The target is a YCII-related domain-containing protein from Actinomycetes: MTWFIIDTTYTDDRDLLQATRPAHRDYLRALVDRGVVVGAGPWGDDLGGMFIAAVADRAELDAVLAADPYTTEGVVARQVVREWKPVLGRIAQP

The starting binder is an antibody Fv: VH: QVQLQESGPGLVKPSQTLSLTCSFSGFSLKTRSMNIGWIRQPSGKGLEWLAYIFWYIGESYNPSLKSRLTISKDTSKNQVSLKITSVTAADTAVYFCARVFSMHLDYWGQGTLVTVSS VL: DIQMTQSTSSLSASVGDRVTITCRASQRIIPNLAWYQQKPGKAVKLLIYYIDKLQSGVPSRFSGSGSGTDYTLTISSLQQEDFATYFCQQSYNYTSTFGQGTKLEIK

This is the structural model for those sequences.
């Protein structure tokens, strides 16, 4: 399994964001329940969000990002993706 | 009430171009969210996905049919069109359009039968 | 290409039975697995999305489950109106494939 951090910046359309958020959370919940998303949430300013994915490779991550309601409905302005190796802390333990 | 309706020619001769139109109504139409898929079903067979059109992503096509397919939209008419070139008897099927929401097809039209025959 | 296999093409059952329909993917597709119901003369109906999420308006006797590559649709107590053909669908990287379908027939 390869871990990635996904840093998402939303567009400035706050109505679209709010209308899409329930579907986005349903999607992420399905991934969390199956160990694909390790954790997720909006940044404190709610201008974007972050989640941690555990997937086979970058191709699987791209498929996960493609199917996100925030992507398909046009809420995502920008995403930065970085591979991350959990070394320390509770998230790194079985 | 969300509704989608396919319309097509009914009968098409081999080698011609098949043109289909999906008209939709009854949902709050955001032009930004006009995501539609086309699916077909030959008689006695399963469902075959043909194409998607996404407002923010663009078009995607079934790789086995890609060279013959064109999907396009007309937002002023709330319509999406599919063209299939160089048709043969293998293209005889019921054709469905459906609304795409987060990669699943939450509302489907009733389907329209297209027969390719001489 | 991602293949979706419904190994059972036809099932016979009686009203009140618990029915399980299976679907297998040729690779991992989590969570992009949906189930559809098709009846002659009717629009195809979405039942389940994201493996186990029930679509609004679908009776709670329908449920989905699965992990990795193996997925099931369950009808806990079969009703007269449930006799139909059921398809699974994957949607990976803006493409899609369906299983071959499982026809549920009255015994």
């Amino acid at each position: 399994m390869t871990w990635f951090i996904i840093d998402t910046t939303y567009t400035d359309d706050r109505d679209l964001l709010q209308a899409t958020r329930p579907a986005h959370r349903d999607y992420l919940r399905a991934l969390v329940d199956r160990g694909v998303v390790v954790g997720a949430g909006p940044w404190g300013d709610d201008l974007g969000g972050m989640f941690i994915a555990a997937v086979a490779d970058r191709a699987e991550l791209d498929a996960v990002l493609a199917a996100d309601p925030y992507t398909t409905e046009g809420v995502v302005a920008r995403q930065v993706v970085r591979e991350w190796k959990p070394v320390l802390g509770r998230i790194a333990q079985p | 009430q969300v509704q989608l309706q396919e319309s097509g020619p009914g009968l098409v001769k081999p080698s011609q171009t098949l043109s289909l139109t999906c008209s939709f109504s009854g949902f709050s139409l955001k032009t930004r969210s006009m995501n539609i898929g086309w699916i077909r079903q030959p008689s006695g067979k399963g469902l075959e996905w043909l194409a998607y059109i996404f407002w923010y992503i663009g078009e995607s096509y079934n790789p086995s049919l890609k060279s013959r397919l064109t999907i396009s939209k007309d937002t002023s008419k709330n319509q999406v069109s599919l063209k299939i070139t160089s048709v043969t008897a293998a293209d005889t099927a019921v054709y469905f359009c459906a609304r795409v929401f987060s990669m699943h097809l939450d509302y489907w039209g009733q389907g329209t039968l297209v027969t390719v025959s001489s | 290409d991602i293949q979706m296999t419904q190994s059972t093409s036809s099932l016979s059952a009686s009203v009140g039975d618990r029915v399980t329909i299976t679907c297998r993917a040729s690779q991992r597709i989590i969570p992009n697995l949906a189930w559809y119901q098709q009846k002659p003369g009717k629009a195809v109906k979405l039942l389940i999305y994201y493996i186990d999420k029930l679509q609004s308006g679908v009776p709670s006797r329908f449920s989905g489950s699965g992990s990795g590559t193996d997925y099931t649709l369950t009808i806990s107590s079969l009703q007269q109106e449930d006799f139909a053909t059921y398809f699974c669908q994957q949607s990976y990287n803006y493409t899609s494939t369906f299983g071959q379908g499982t026809k549920l027939e009255i015994k």

The site is mostly helical. The light chain meets target residues Asp26 to Val36 and Glu60 to Ala66, while the heavy chain mainly covers target Ala23 and Ala67 to Gly74. Numbering is sequential along each chain. All structures and binding effects here are computed predictions, with no experimental measurements behind them. Each trial modifies the best design so far, called the parent.

## Trial 1: heavy-chain Ile57

When you put phenylalanine in place of heavy-chain Ile57, predicted affinity falls sharply. Isoleucine in CDR-H2 rests against target Thr71, whereas phenylalanine finds no lasting contact, suggesting that the ring fits poorly. The salt bridge from light-chain Lys53 to target Asp26 also disappears.

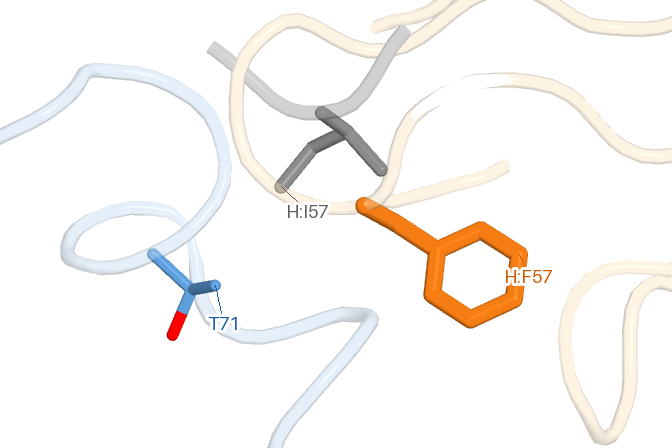
Phenylalanine (orange) in place of heavy-chain Ile57 (gray), with target Thr71 (blue). In every panel, a dashed line is a polar contact in that particular model; some don't hold up in repeat predictions, and the text doesn't count them.

## Trial 2: light-chain Tyr50 and Ile51

Glycine in place of light-chain Tyr50, with phenylalanine in place of light-chain Ile51, is expected to make binding much weaker. In the parent's CDR-L2, tyrosine lies against target Asp26, Tyr27 and Ala30, and isoleucine against Arg34. The variant cannot be placed reliably on the target, and neither substitution can be blamed alone.

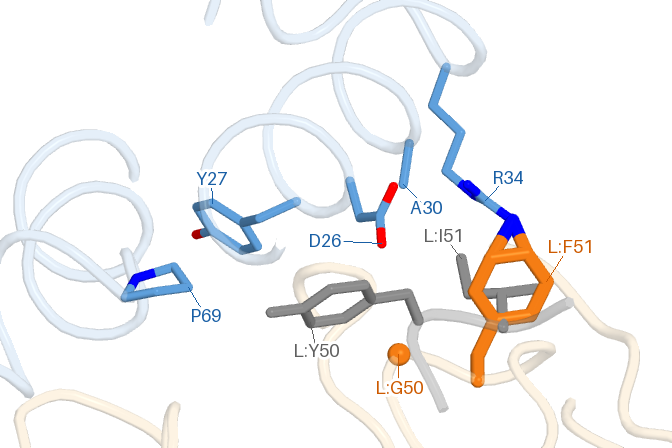
Glycine and phenylalanine in place of light-chain Tyr50 and Ile51, with target Asp26, Tyr27, Ala30 and Arg34.

## Trial 3: heavy-chain Ser102

Next to the parent, the variant with lysine in place of heavy-chain Ser102 is predicted to bind far worse. This CDR-H3 serine hydrogen-bonds to the backbone of target Ala67 and touches Pro69. Lysine yields no dependable binding arrangement, perhaps because a long, charged side chain lacks room.

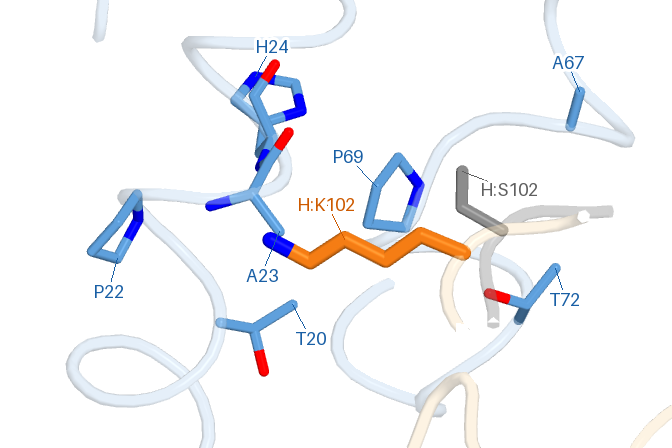
Lysine in place of heavy-chain Ser102, overlaid on the parent's pose, with target Ala23, Ala67 and Pro69.

## Trial 4: heavy-chain Arg32 and light-chain Ile30

With lysine in place of heavy-chain Arg32 and methionine in place of light-chain Ile30, predicted affinity roughly holds. Lysine loses the CDR-H1 salt bridge to target Asp13. In CDR-L1, methionine keeps target Val36 and trades Arg34 for Glu60 and Val64. The effects may be small or may cancel, and neither substitution is kept.

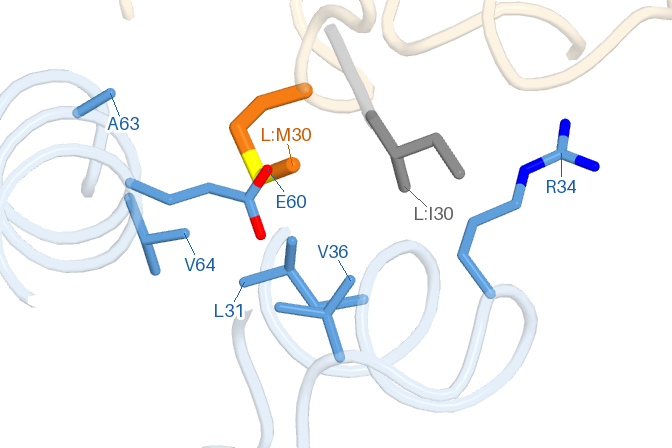
Methionine in place of light-chain Ile30, with target Arg34, Val36, Glu60 and Val64.

## Trial 5: light-chain Ser91

Glycine in place of light-chain Ser91 is expected to make binding tighter. Neither residue at this CDR-L3 position steadily touches the target, and contacts are lost elsewhere, including the bridge from heavy-chain Arg32 to target Asp13. The contacts do not explain the gain, though glycine's flexibility might help the loop settle. This variant becomes the parent.

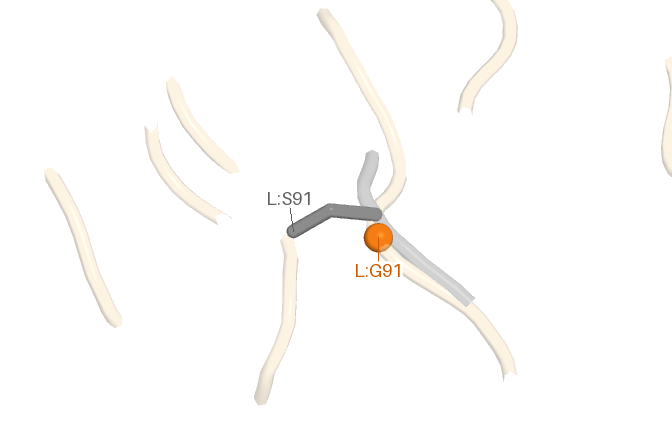
Glycine in place of light-chain Ser91, with no target residue near enough to draw.

## Trial 6: heavy-chain Ser102

Compared with the new parent, the variant with arginine in place of heavy-chain Ser102 is predicted to bind far worse. Serine bonds to the backbone of target Ala67, while arginine, like lysine, gives no trustworthy complex. Length, positive charge or both may be responsible.

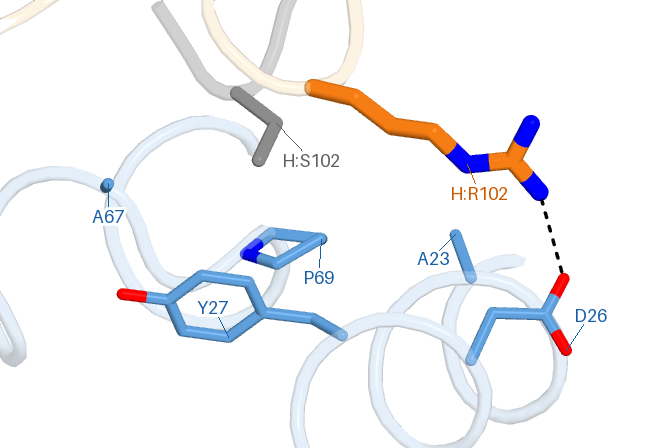
Arginine in place of heavy-chain Ser102, with target Tyr27, Ala67 and Pro69.

## Trial 7: light-chain Tyr94

When you put asparagine in place of light-chain Tyr94, computed affinity drops steeply. The CDR-L3 tyrosine covers target Ala66, which asparagine only grazes, and neighbouring light-chain Asn93 loses its packing against target Ala63. A broad ring probably shields alanine's methyl group better than a short, polar amide can.

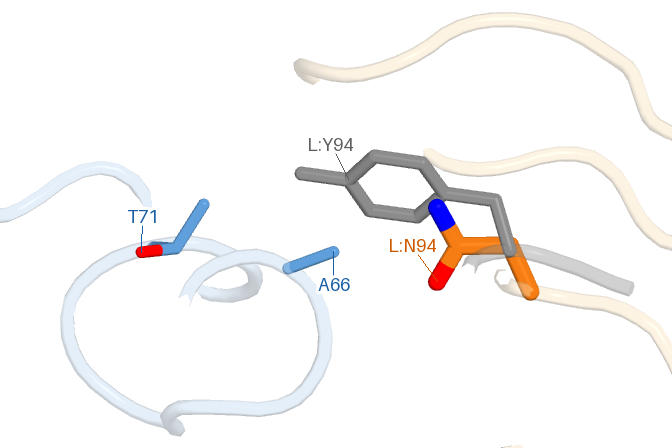
Asparagine in place of light-chain Tyr94, with target Ala66 and Thr71.

## Trial 8: light-chain Asn32

Tyrosine in place of light-chain Asn32 is expected to weaken binding greatly. The CDR-L1 asparagine only brushes target Tyr27, Ala63 and Ala67, but light contact need not mean there is a cavity to fill. The variant's placement is too uncertain to reveal the cause.

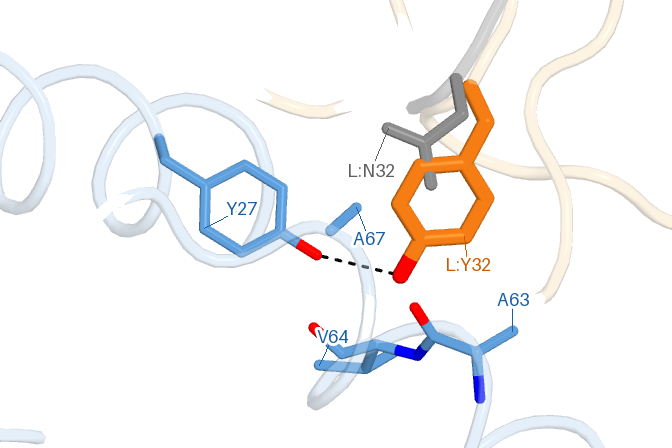
Tyrosine in place of light-chain Asn32, with target Tyr27, Ala63 and Ala67.

## Trial 9: heavy-chain Phe101

Next to the parent, the variant with tryptophan in place of heavy-chain Phe101 is modelled as binding worse. This CDR-H3 phenylalanine sits among target Ala23, Pro69 and Glu73. Tryptophan loses Pro69, suggesting that its larger ring matches the surface less closely.

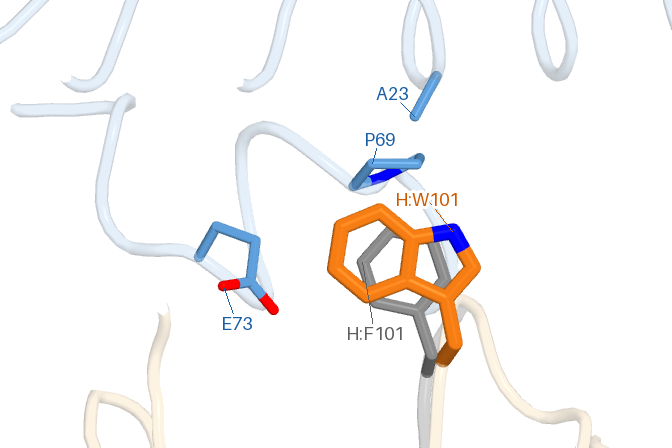
Tryptophan in place of heavy-chain Phe101, with target Ala23, Pro69 and Glu73.

## Trial 10: heavy-chain Tyr56

With glutamine in place of heavy-chain Tyr56, predicted affinity stays about level. This CDR-H2 position keeps target Gly74 but lets go of Glu73. Gains elsewhere may compensate, including heavy-chain Lys30 against target Ala19 and the restored bridge to target Asp13. The parent stays.

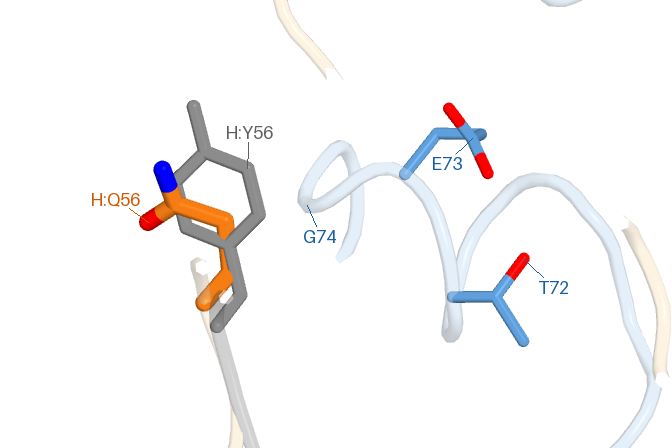
Glutamine in place of heavy-chain Tyr56, with target Glu73 and Gly74.

## Trial 11: heavy-chain Tyr56 and light-chain Asn32

Histidine in place of heavy-chain Tyr56, with tryptophan in place of light-chain Asn32, is expected to make binding weaker. Histidine keeps tyrosine's contacts and adds a hydrogen bond to the backbone of target Glu73. Tryptophan hydrogen-bonds to target Tyr27 and presses against Ala63, Val64 and Ala67, while light-chain Asn93 loses target Ala63. These mostly richer contacts do not explain the decline, and the two effects cannot be separated.

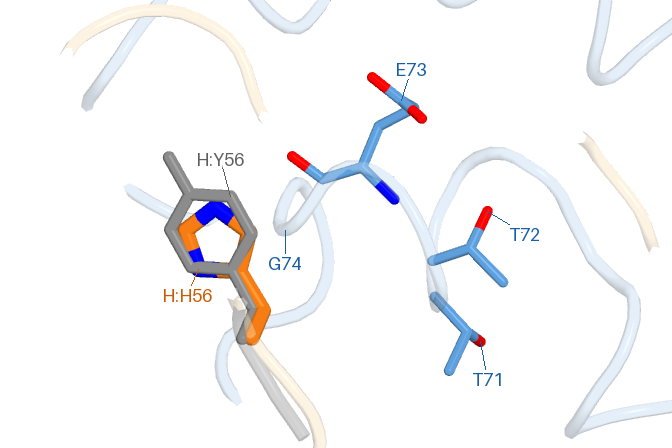
Histidine in place of heavy-chain Tyr56, with target Glu73 and Gly74.

## Trial 12: heavy-chain Ile57

The variant with valine in place of heavy-chain Ile57 is predicted to bind about as well as the parent, and is not kept. The shorter valine only skims target Thr71. Close packing there thus seems dispensable, so phenylalanine's earlier penalty more likely reflects its bulk or shape.

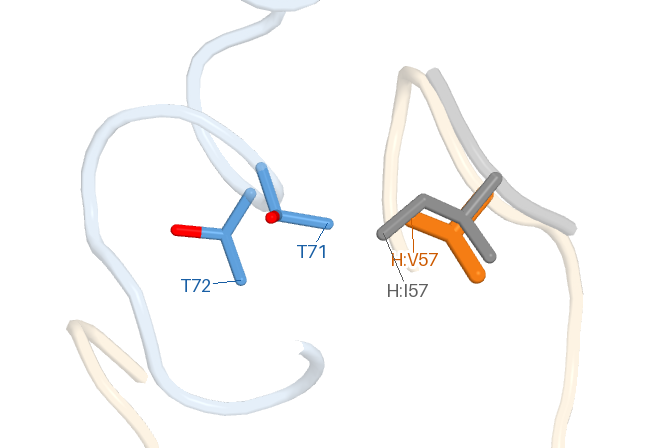
Valine in place of heavy-chain Ile57, with target Thr71 and Thr72.

## Trial 13: light-chain Tyr50

When you put leucine in place of light-chain Tyr50, computed affinity is about unchanged. Both side chains lie against target Tyr27 and Ala30, so nonpolar bulk appears sufficient without a ring or hydroxyl. The parent retains tyrosine.

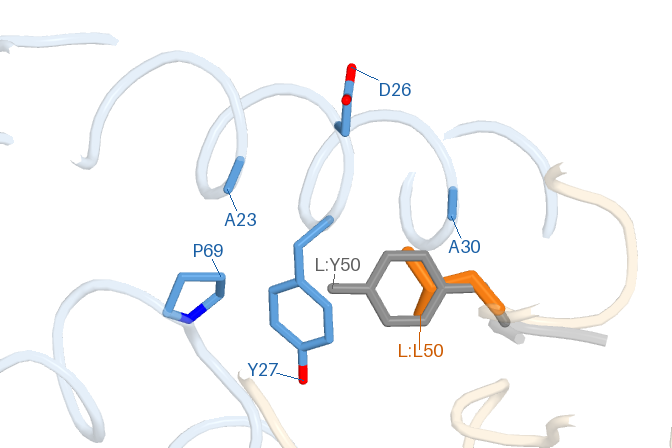
Leucine in place of light-chain Tyr50, with target Tyr27 and Ala30.

## Trial 14: light-chain Arg28

Leucine in place of light-chain Arg28 is expected to make binding much weaker. The CDR-L1 arginine forms a salt bridge with target Glu60, while uncharged leucine has no stable partner. Losing that charge pair is the likely cost.

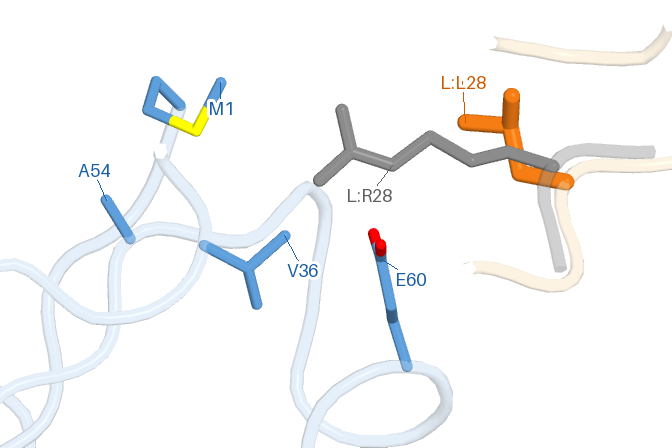
Leucine in place of light-chain Arg28, with target Val36 and Glu60.

## Trial 15: light-chain Pro31

Next to the parent, the variant with tyrosine in place of light-chain Pro31 is predicted to bind worse. Both residues meet target Tyr27 and Leu31 from CDR-L1, so the ring adds no partners. Neighbouring light-chain Ile30 shifts from target Arg34 to Val36 and Glu60, but the contacts offer no clear reason for the loss.

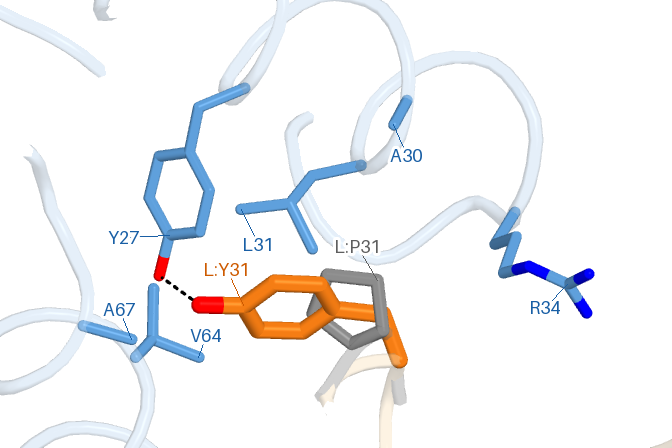
Tyrosine in place of light-chain Pro31, with target Tyr27, Leu31 and Arg34.

## Trial 16: heavy-chain Tyr56 and light-chain Tyr92

When you put arginine in place of heavy-chain Tyr56 and phenylalanine in place of light-chain Tyr92, predicted affinity rises. Arginine keeps target Gly74 but loses Glu73. In CDR-L3, phenylalanine stays against target Ala63 but lacks tyrosine's hydrogen bond to the Ala59 backbone. Elsewhere, light-chain Ile30 gains target Val36, and the backbone of light-chain framework residue Gly66 hydrogen-bonds to target Arg34. These adjustments may help, though neither substitution can be credited alone. Both pass into the new parent.

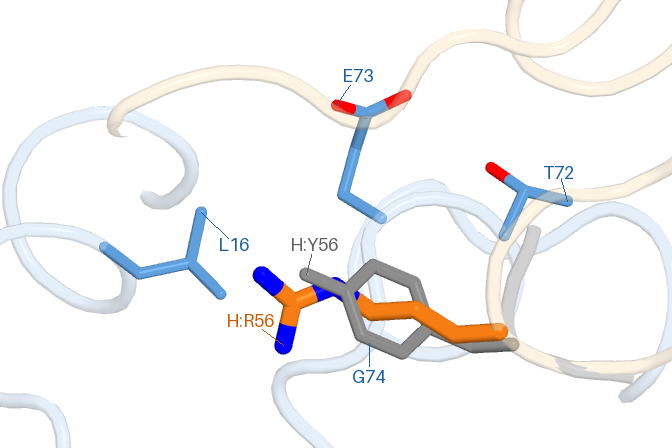
Arginine in place of heavy-chain Tyr56, with target Leu16, Glu73 and Gly74.

## Trial 17: light-chain Asn32

In this parent, tyrosine in place of light-chain Asn32 is expected to weaken binding greatly. Where asparagine made glancing contact, tyrosine presses on target Tyr27, Ala63 and Ala67, hydrogen-bonding to Tyr27 and the Ala63 backbone. However, light-chain Pro31 loses target Tyr27, so the new contacts may come at the expense of the surrounding fit.

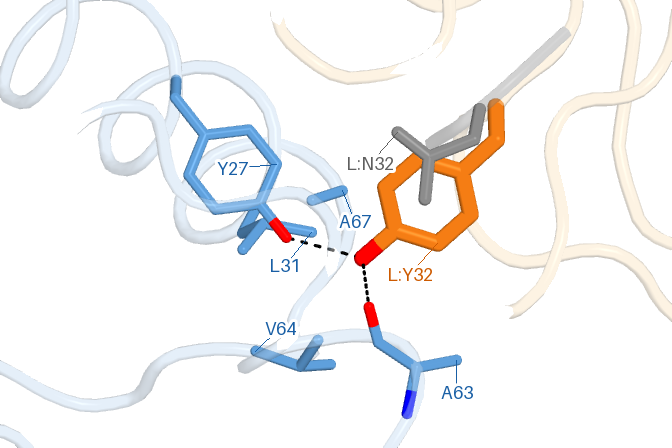
Tyrosine in place of light-chain Asn32, with target Tyr27, Leu31, Ala63 and Ala67.

## Trial 18: light-chain Pro31

Next to the parent, the variant with isoleucine in place of light-chain Pro31 is predicted to bind better. Isoleucine keeps target Tyr27 and Leu31 and adds Ala30 and Arg34. Light-chain Tyr50 gives up target Ala30, while light-chain Ile30 gains target Glu60 and Val64, and heavy-chain Arg56 reaches target Leu16. A branched aliphatic side chain seems to follow this helix face better than proline or tyrosine, and the substitution is kept.

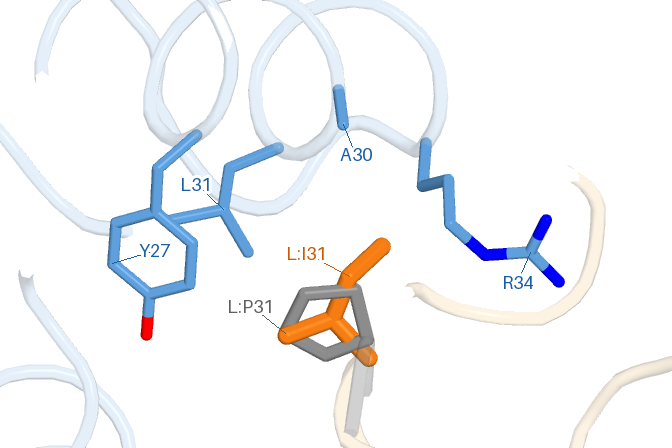
Isoleucine in place of light-chain Pro31, with target Tyr27, Ala30, Leu31 and Arg34.

## The resulting design

The best design overall is: VH: QVQLQESGPGLVKPSQTLSLTCSFSGFSLKTRSMNIGWIRQPSGKGLEWLAYIFWRIGESYNPSLKSRLTISKDTSKNQVSLKITSVTAADTAVYFCARVFSMHLDYWGQGTLVTVSS VL: DIQMTQSTSSLSASVGDRVTITCRASQRIIINLAWYQQKPGKAVKLLIYYIDKLQSGVPSRFSGSGSGTDYTLTISSLQQEDFATYFCQQGFNYTSTFGQGTKLEIK

It carries arginine in place of heavy-chain Tyr56, and isoleucine, glycine and phenylalanine in place of light-chain Pro31, Ser91 and Tyr92, respectively. Its interface is modelled with confidence, and its predicted binding is far better than the starting design's.

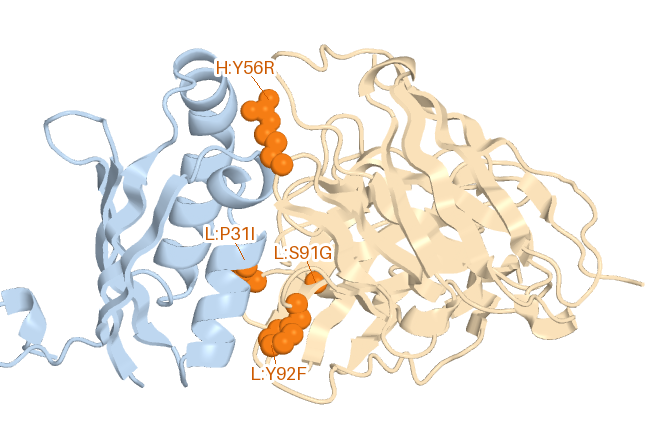
The final complex, with the target pale blue, the binder pale orange and the substituted side chains as orange spheres.

## What this target wants

The predictions favor well-fitted nonpolar side chains on the target's alanine-rich helices. In the light chain, that means isoleucine at 31 against target Tyr27 to Arg34, tyrosine or leucine at 50 against target Tyr27, and aromatic rings at 92 and 94 over target Ala63 and Ala66. They also favor light-chain Arg28 paired with target Glu60, and light-chain Gly91 despite its lack of steady contact.

In the heavy chain, they favor phenylalanine at 101 beside target Pro69, a small serine at 102 bonded to the target Ala67 backbone, and isoleucine or valine at 57. Heavy-chain position 56 seems more tolerant, with arginine tested only alongside light-chain Phe92.

The predictions argue against long, positively charged residues at heavy-chain 102, tryptophan at heavy-chain 101, and aromatic rings at heavy-chain 57 or light-chain 31 and 32, even where a ring adds contacts.